The binder covered a surface of the cell division protein ZapA formed by a pair of β-strands and the helix beside them. This surface offered an exposed strand edge for backbone pairing and a stretch of hydrophobic side chains bordered by charged ones. All structures and binding outcomes described here were computed, and none was measured.

Target sequence: MDKNKVNVVIGDQVYTIQGDESSEHIERAAFIVNNKIKEIEQSLKGKFMDSSKSAILVAMNIANDYLKTQMALEKCTNENKILLQQIEKLEKIKVTP

Starting minibinder, 89 residues: SEEEEEEEASSGNFTVREDKNVSPVEVLKIRLRQARSYLEEVAEDPSLSEARRRAILFLIEAAEHEIEESNDAEELRELLELVEEFMAQ

Predicted complex (target, then binder):
Amino acid sequence: MDKNKVNVVIGDQVYTIQGDESSEHIERAAFIVNNKIKEIEQSLKGKFMDSSKSAILVAMNIANDYLKTQMALEKCTNENKILLQQIEKLEKIKVTP
Amino acid sequence: SEEEEEEEASSGNFTVREDKNVSPVEVLKIRLRQARSYLEEVAEDPSLSEARRRAILFLIEAAEHEIEESNDAEELRELLELVEEFMAQ
């Protein structure tokens, strides 16, 4: 079975992307990238930027968002672990007569 | 020509090929399809307010309609901008 081939627009260019992810996943990723491009373009107020530098800035912004999300996930995971330990303590009290 | 451009383009699990000669209308339809896919994921959030859920469903329906029926680049761009503005809120 062939991998998924999906047409996407990133920036001003159409690409065919092939991979194991669903078409919807790849399309969602392209939408996110385009939003970052738009944000960067707005911050530049119409100034020209080389396409290679633009791609690096987009990548760095998405990587930064990824790191922030990983930190938030780790914090949530730790809080959940603590709550589970407290529940186990409470359940031991209820089991003992 | 870009003979070695996309050997492991994303260094992840994707390969990438640049497509040339895509019409402006088709470019906008592809962008709308991408926006719709993102809206469909957002619509899965059970915590959405009724007003926001209705707006998202309306935009999904509008995108589906325009992708199928429109050949007017200005109409497609206007809808795409509306979706992008909605998502920035």

Initially, the binder's second strand paired with target residues T16 and Q18, its second helix lay across target V9, E27 and F31, and its fourth helix reached target F31 and K38. Each step mutated the working design, the best one so far, and was compared with it. Residues not marked as the target's belong to the binder.

Step 1 introduced D19->V + E84->Y, and the predicted consequence for complex formation was a gain. In the loop after the second strand, V19 lost the aspartate's hydrogen bonds to target T16 but kept the backbone bonds and extended its packing from target V14 to Y15 and T16. On the fourth helix, Y84 traded a salt bridge with target K38 for packing against target F31 and K38. Added nonpolar contact at either site may have helped. Both mutations were kept.

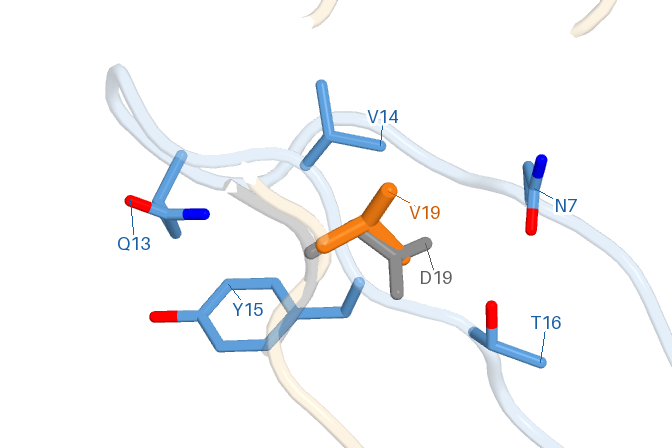
D19->V near target Q13, V14, Y15 and T16, with the old side chain in gray, the new one in orange and target residues in blue. Throughout, dashed lines are the polar contacts of just the one model drawn; a bond that most other predictions lack is treated as absent in the text.

For step 2, E18->S + V27->K + E41->R, binding was expected to be stronger than the working design's. On the second helix, K27 retained the valine's contact with target V9 and reached further, to target V14 and a hydrogen bond with the target D12 backbone. This plausibly outweighed two apparent costs: S18 gave up packing on target Q13 and Y15, and R41 replaced a salt bridge to target R28 with a like charge. All three were carried forward.

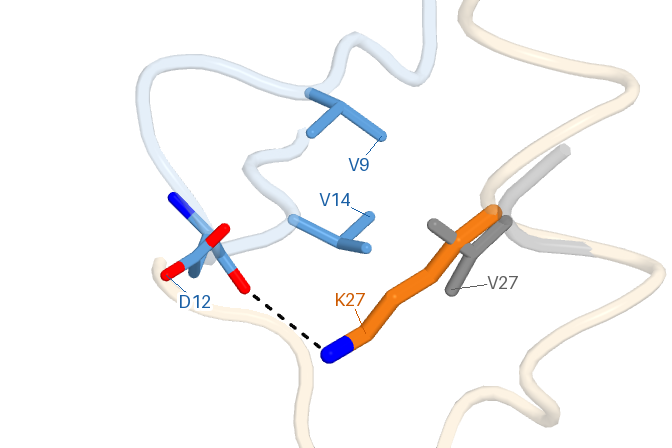
V27->K beside target V9, D12 and V14.

In step 3, the modeled complex suggested that S18->W + K27->W + Y84->Q loosened binding greatly. W18 rested on target Q13, and W27 kept the bond to target D12 but left target V14. Q84 lost target F31 and only grazed target K38, whose salt bridge with binder E81 also disappeared. Removing the ring at 84 or placing a bulky one at 27 could have been responsible. The variant was discarded.

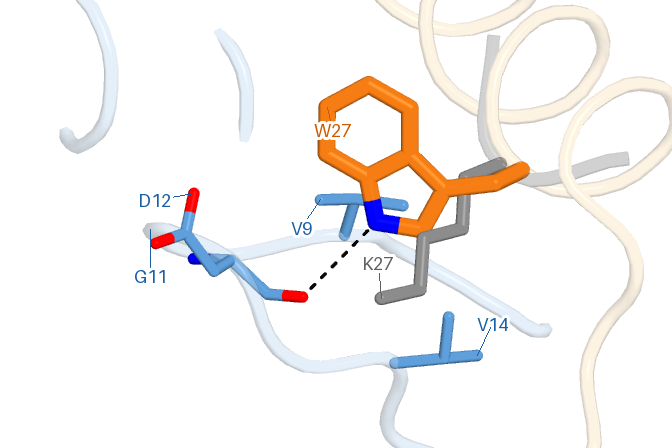
K27->W with target V9, G11, D12 and V14.

Following R41->E + E81->D + M87->L in step 4, predicted binding was essentially unaltered. E41 restored the salt bridge to target R28, and L87 on the fourth helix sat more firmly on target F31, but the shorter D81 no longer reached target K38, and S37 lost a backbone hydrogen bond to target R28. These effects may have canceled or each been small. The working design stood.

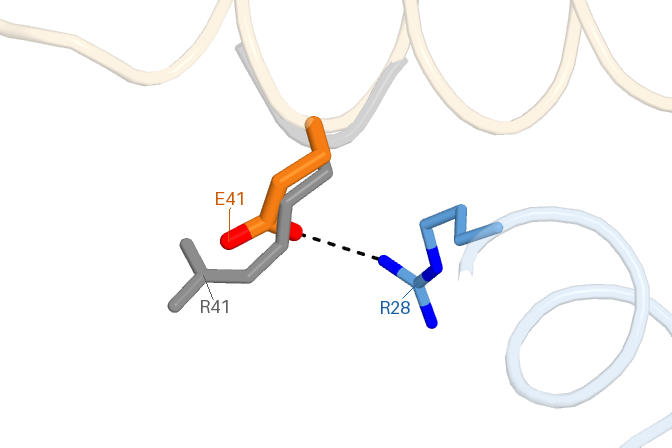
R41->E opposite target R28.

Step 5 tested E81->N + Y84->W, with no appreciable difference in computed complex formation. Neutral N81 could not form the salt bridge with target K38, and W84 packed on that lysine without the tyrosine's contact with target F31. Neither lost interaction therefore appeared indispensable, at least with an aromatic residue at 84. The mutations were not retained.

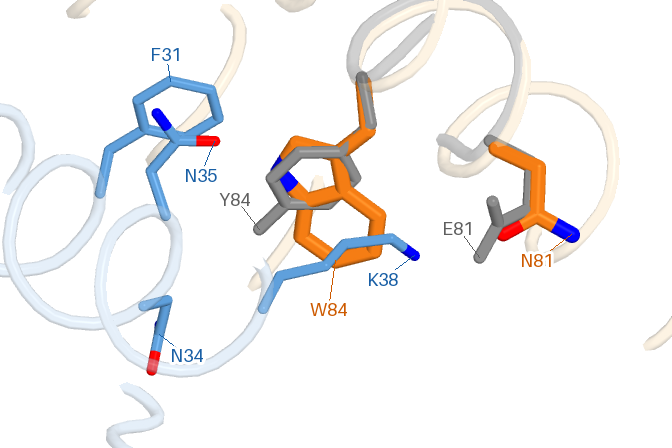
Y84->W + E81->N near target F31, N34, N35 and K38.

For the K20->E + R31->Q + N71->E + M87->V variant of step 6, stronger binding was predicted. V87 packed against target F31, which methionine had only brushed, while V83 gained contact with target F31 and Y84 with target N34. On the second helix, Q31 stayed on target V9 but lost a hydrogen bond to the target G11 backbone. In the loops, E20 now grazed target Q13 and E71 remained off the interface. Closer seating of the fourth helix was a plausible cause, although no mutation was isolated. All four entered the working design.

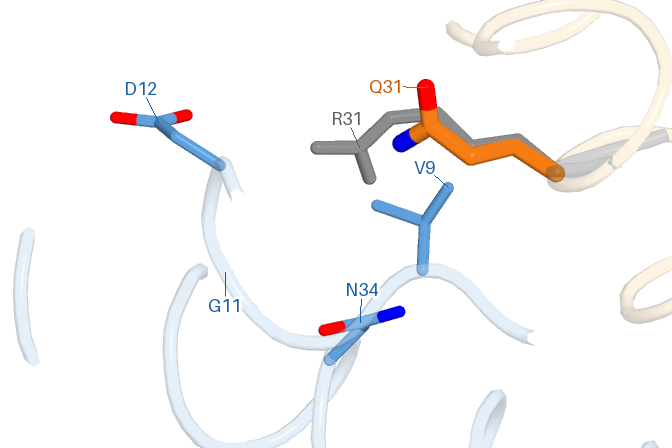
R31->Q among target V9, G11, D12 and N34.

Modeling of step 7, F14->N + Y38->N, indicated much looser binding. F14 on the second strand had packed on target I17 and I26, whereas N14 merely skimmed target Q18 to D20. On the second helix, N38 kept target F31 but lost target I32. Small polar amides probably covered these hydrophobic patches poorly, and new contacts from N13 and S18 did not compensate. The pair was rejected.

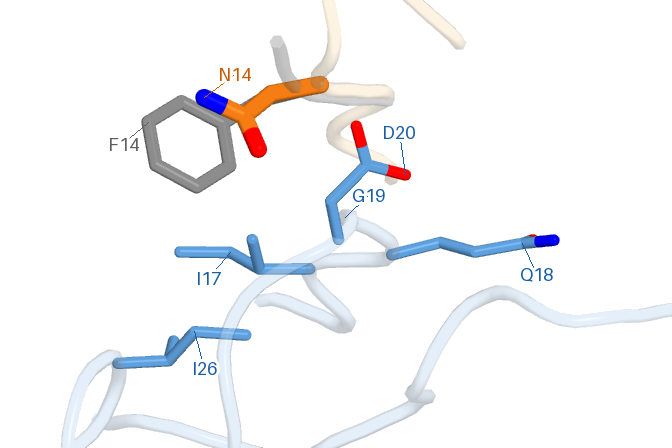
F14->N with target I17, Q18, G19, D20 and I26.

After S18->A + Y38->L in step 8, computed binding was reduced. A18 gained packing on target Y15, while L38 lay against target R28 and F31 and, like asparagine before it, missed target I32. The loss suggested that hydrophobicity alone was insufficient at 38 and that a ring's reach mattered. Neither mutation was kept.

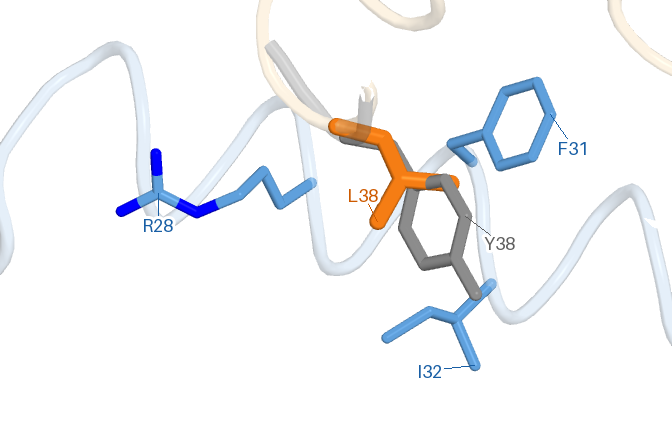
Y38->L against target R28, F31 and I32.

Step 9 brought E2->P + L59->H, and predicted complex formation stayed about the same. These positions, in the first and third helices, had no persistent contact with the target before or after mutation, consistent with the lack of effect. The working design was unchanged.

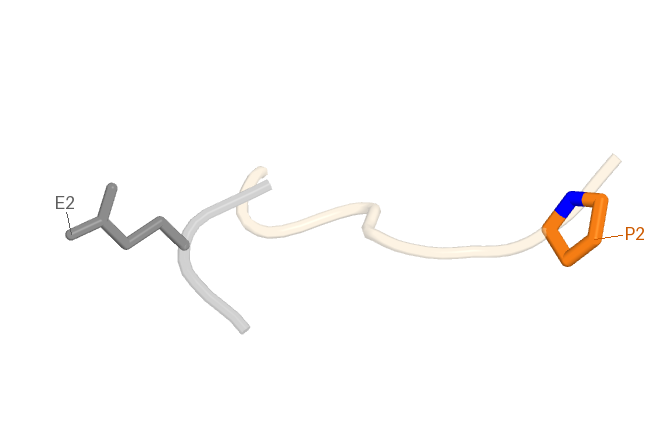
E2->P, with the earlier binder overlaid on the new pose and no target residue near enough to draw.

With E7->G + E81->D in step 10, binding was expected to be on par with the working design's. Position 7 in the first helix lay outside the interface. E81 by now made only glancing contact with target K38, so shortening it presumably removed little. The variant was set aside.

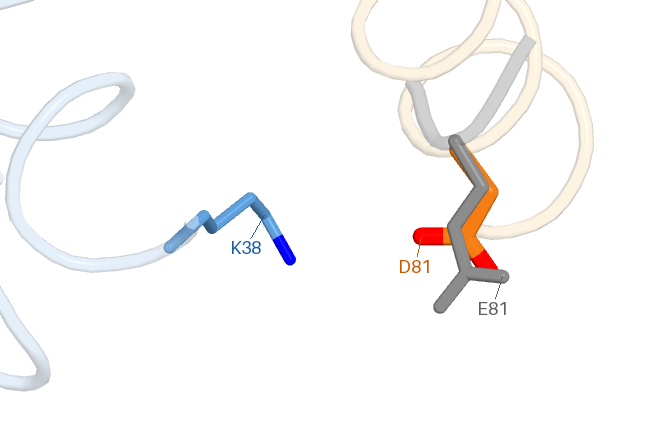
E81->D and target K38.

In step 11, the model suggested that S1->N + E3->P + F14->L left binding much as it was. The N-terminal positions did not engage the target in either form. L14 lost the phenylalanine's packing on target I17 and I26 and only lightly touched target I17 to G19. That packing thus seemed dispensable, which cast more suspicion on position 38 in step 7. Nothing was carried forward.

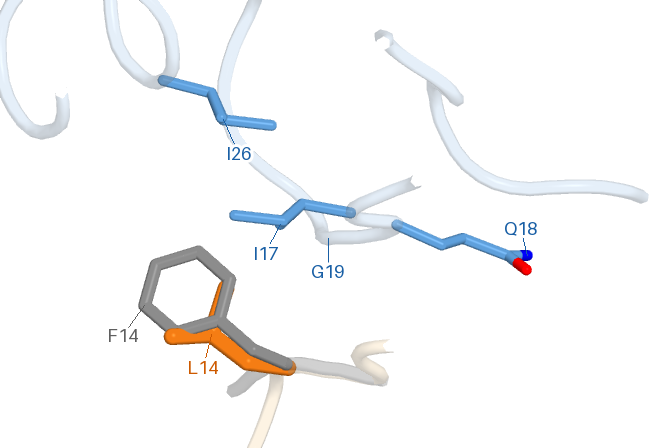
F14->L near target I17, Q18, G19 and I26.

Following R17->Y + S18->A + R33->K + R41->L in step 12, modeled binding was effectively unaltered. In the second strand, Y17 kept the backbone bond to target T16, added packing there and removed a positive charge near target K5, while A18 packed on target Y15. On the second helix, K33 still grazed target E27 and L41 still lay on target R28. The contacts did not explain why these apparent improvements brought no gain. The working design was retained.

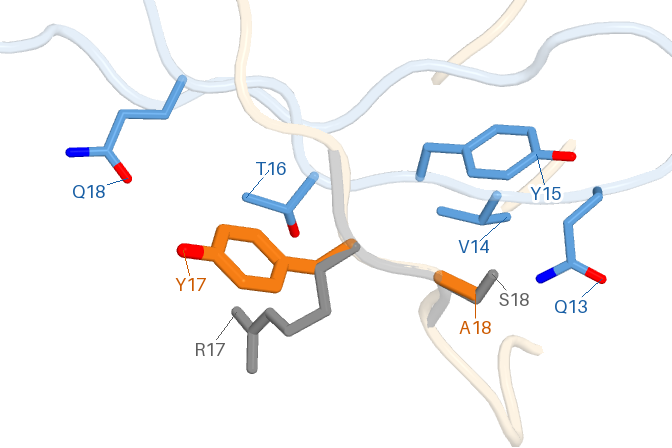
R17->Y + S18->A along target Q13 to T16 and Q18.

Step 13 combined R17->L + K27->A + R33->V + V87->T, and the predicted result was a loss in complex formation. A27 gave up target V14 and D12 and scarcely reached target V9. L17 packed on target K5, T16 and Q18, and the strand pairing shifted: S18 bonded to target T16, but V19 lost its backbone bonds to target Q13 and V14, and binder V16 left target Y15. V33 and T87 made the same contacts as their predecessors, so truncation at 27 and the disturbed pairing were the likelier causes. The variant was dropped.

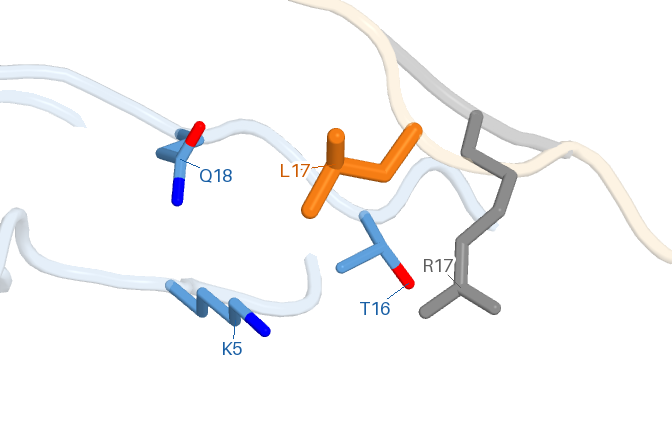
R17->L beside target K5, T16 and Q18.

For F14->L + S18->P + E40->R + E66->L in step 14, expected binding roughly matched the working design's. L14 again drew back from target I17 and I26, P18 packed on target Y15, and L66 stayed clear of the interface. Position 40 on the second helix, previously unengaged, formed a salt bridge with target E24. Such pairs often contribute little when exposed to water, which may have applied here. None was adopted.

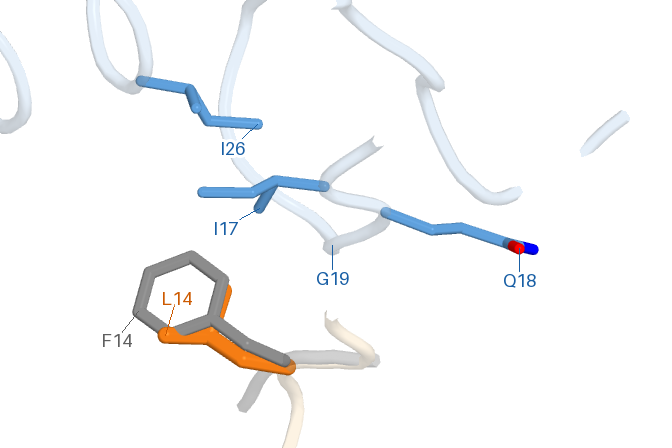
F14->L facing target I17, Q18, G19 and I26.

The complex modeled for step 15, F14->M + Q34->I + R41->Q, pointed to looser binding. On the second helix, I34 preserved packing on target V8, E27 and A30 but could not make the glutamine's hydrogen bond to the target V9 backbone. M14 lost packing much as leucine had, Q41 remained on target R28, and S37 shifted its packing from target E24 to E27. Because 14 and 41 had tolerated other substitutions, the missing hydrogen bond was the most plausible cause. The mutations were discarded.

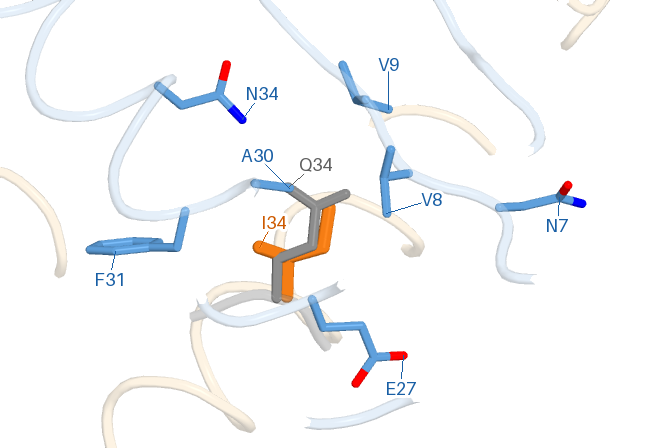
Q34->I among target V8, V9, E27, A30 and F31.

After T15->V + S18->V + K27->Q + A35->R in step 16, predicted binding was sharply reduced. On the second helix, R35 still touched target F31 but brought a positive charge near target K38. Binder V83 and Y84 both lost target F31, and Y84 also left target N34, suggesting that arginine crowded a space that had suited alanine. Q27 kept only target V14 and may have added to the loss. V15 preserved its backbone bond, and V18 gained packing on target Q13 and Y15. The working design stood.

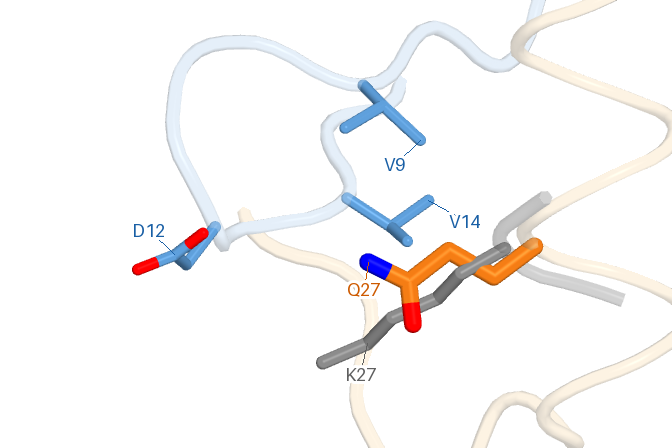
K27->Q with target V9, D12 and V14.

Step 17 paired F14->L + E78->R, with no real difference predicted for complex formation. Position 78 on the fourth helix made no lasting contact as either residue, so this came close to testing leucine at 14 alone. Weaker contact with target I17 and I26 again appeared tolerable. The pair was not kept.

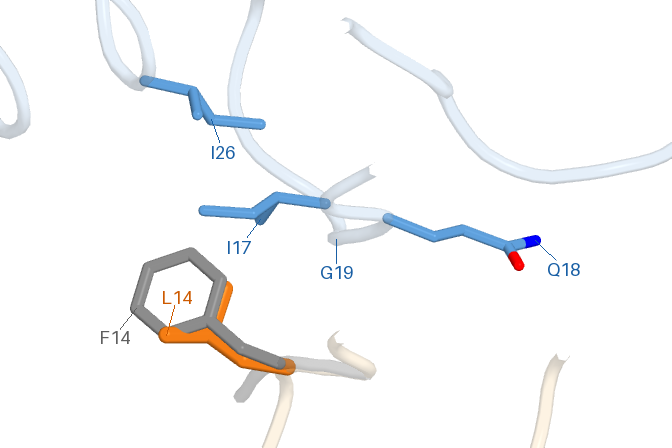
F14->L alongside target I17, Q18, G19 and I26.

For step 18, E2->S + S18->P + K27->T + V87->P, binding was expected to be weaker than the working design's. The short T27 reached target V9 but neither V14 nor D12. P87 lost target F31, perhaps because proline disrupts helical hydrogen bonding. Either could account for the decline, since S2 was off the interface and P18, on target Y15, had been tolerated earlier. The variant was rejected.

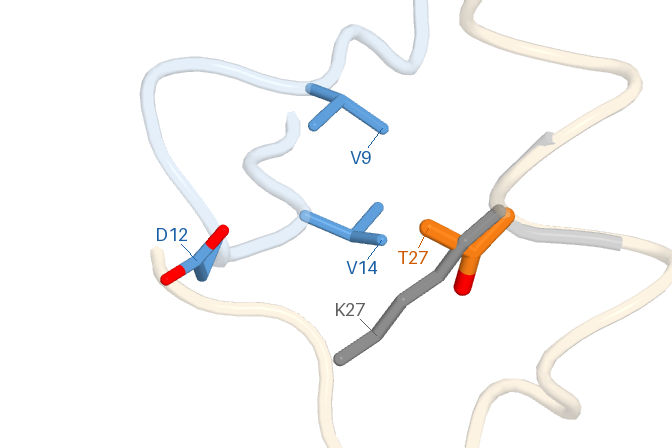
K27->T near target V9, D12 and V14.

In step 19, the modeled complex suggested that S18->G + Y38->F did not appreciably change binding. F38 packed on target F31 and I32 as tyrosine had, implying that the ring mattered more than its hydroxyl. G18, like serine, hardly touched the target, although neighboring V19 lost its backbone bond to target Q13. Neither mutation was adopted.

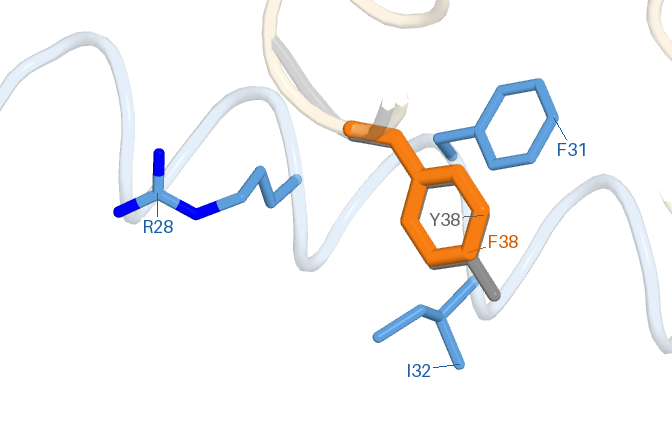
Y38->F against target R28, F31 and I32.

The best design overall was the one reached in step 6, carrying E18->S + D19->V + K20->E + V27->K + R31->Q + E41->R + N71->E + E84->Y + M87->V. It was predicted to bind far better than the starting design, and its interface was modeled with confidence.

Final sequence: SEEEEEEEASSGNFTVRSVENVSPVEKLKIQLRQARSYLERVAEDPSLSEARRRAILFLIEAAEHEIEESEDAEELRELLELVYEFVAQ

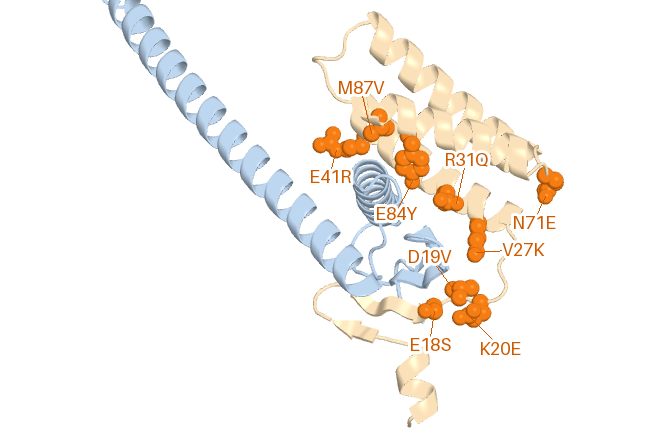
The final complex, with the target in pale blue, the binder in pale orange and side chains that differ from the start as orange spheres.

Because mutations always came in groups, the preferences of single positions remained inferences. Along the target's strand edge, the predictions favored unbroken backbone pairing from binder positions 15, 17 and 19, with valine at 19 adding nonpolar cover. Over the target's strands, they favored a long, flexible lysine at 27, the only residue tried that joined packing on target V9 and V14 with a bond to the target D12 backbone, and a hydrogen-bonding glutamine at 34. I30 packed on the same strands but was never varied. Around target F31, they favored an aromatic ring at 38 that also reached target I32, a small residue at 35, an aromatic one at 84 and a compact hydrophobic one at 87.

The predictions were largely indifferent to leucine at 14, to several substitutions at 18 and 41, to salt bridges at the rim and to changes away from the interface. They disfavored designs that replaced the lysine at 27, removed the hydrogen bond at 34 or the ring at 38 or 84, put a large positive side chain at 35, or placed proline at 87.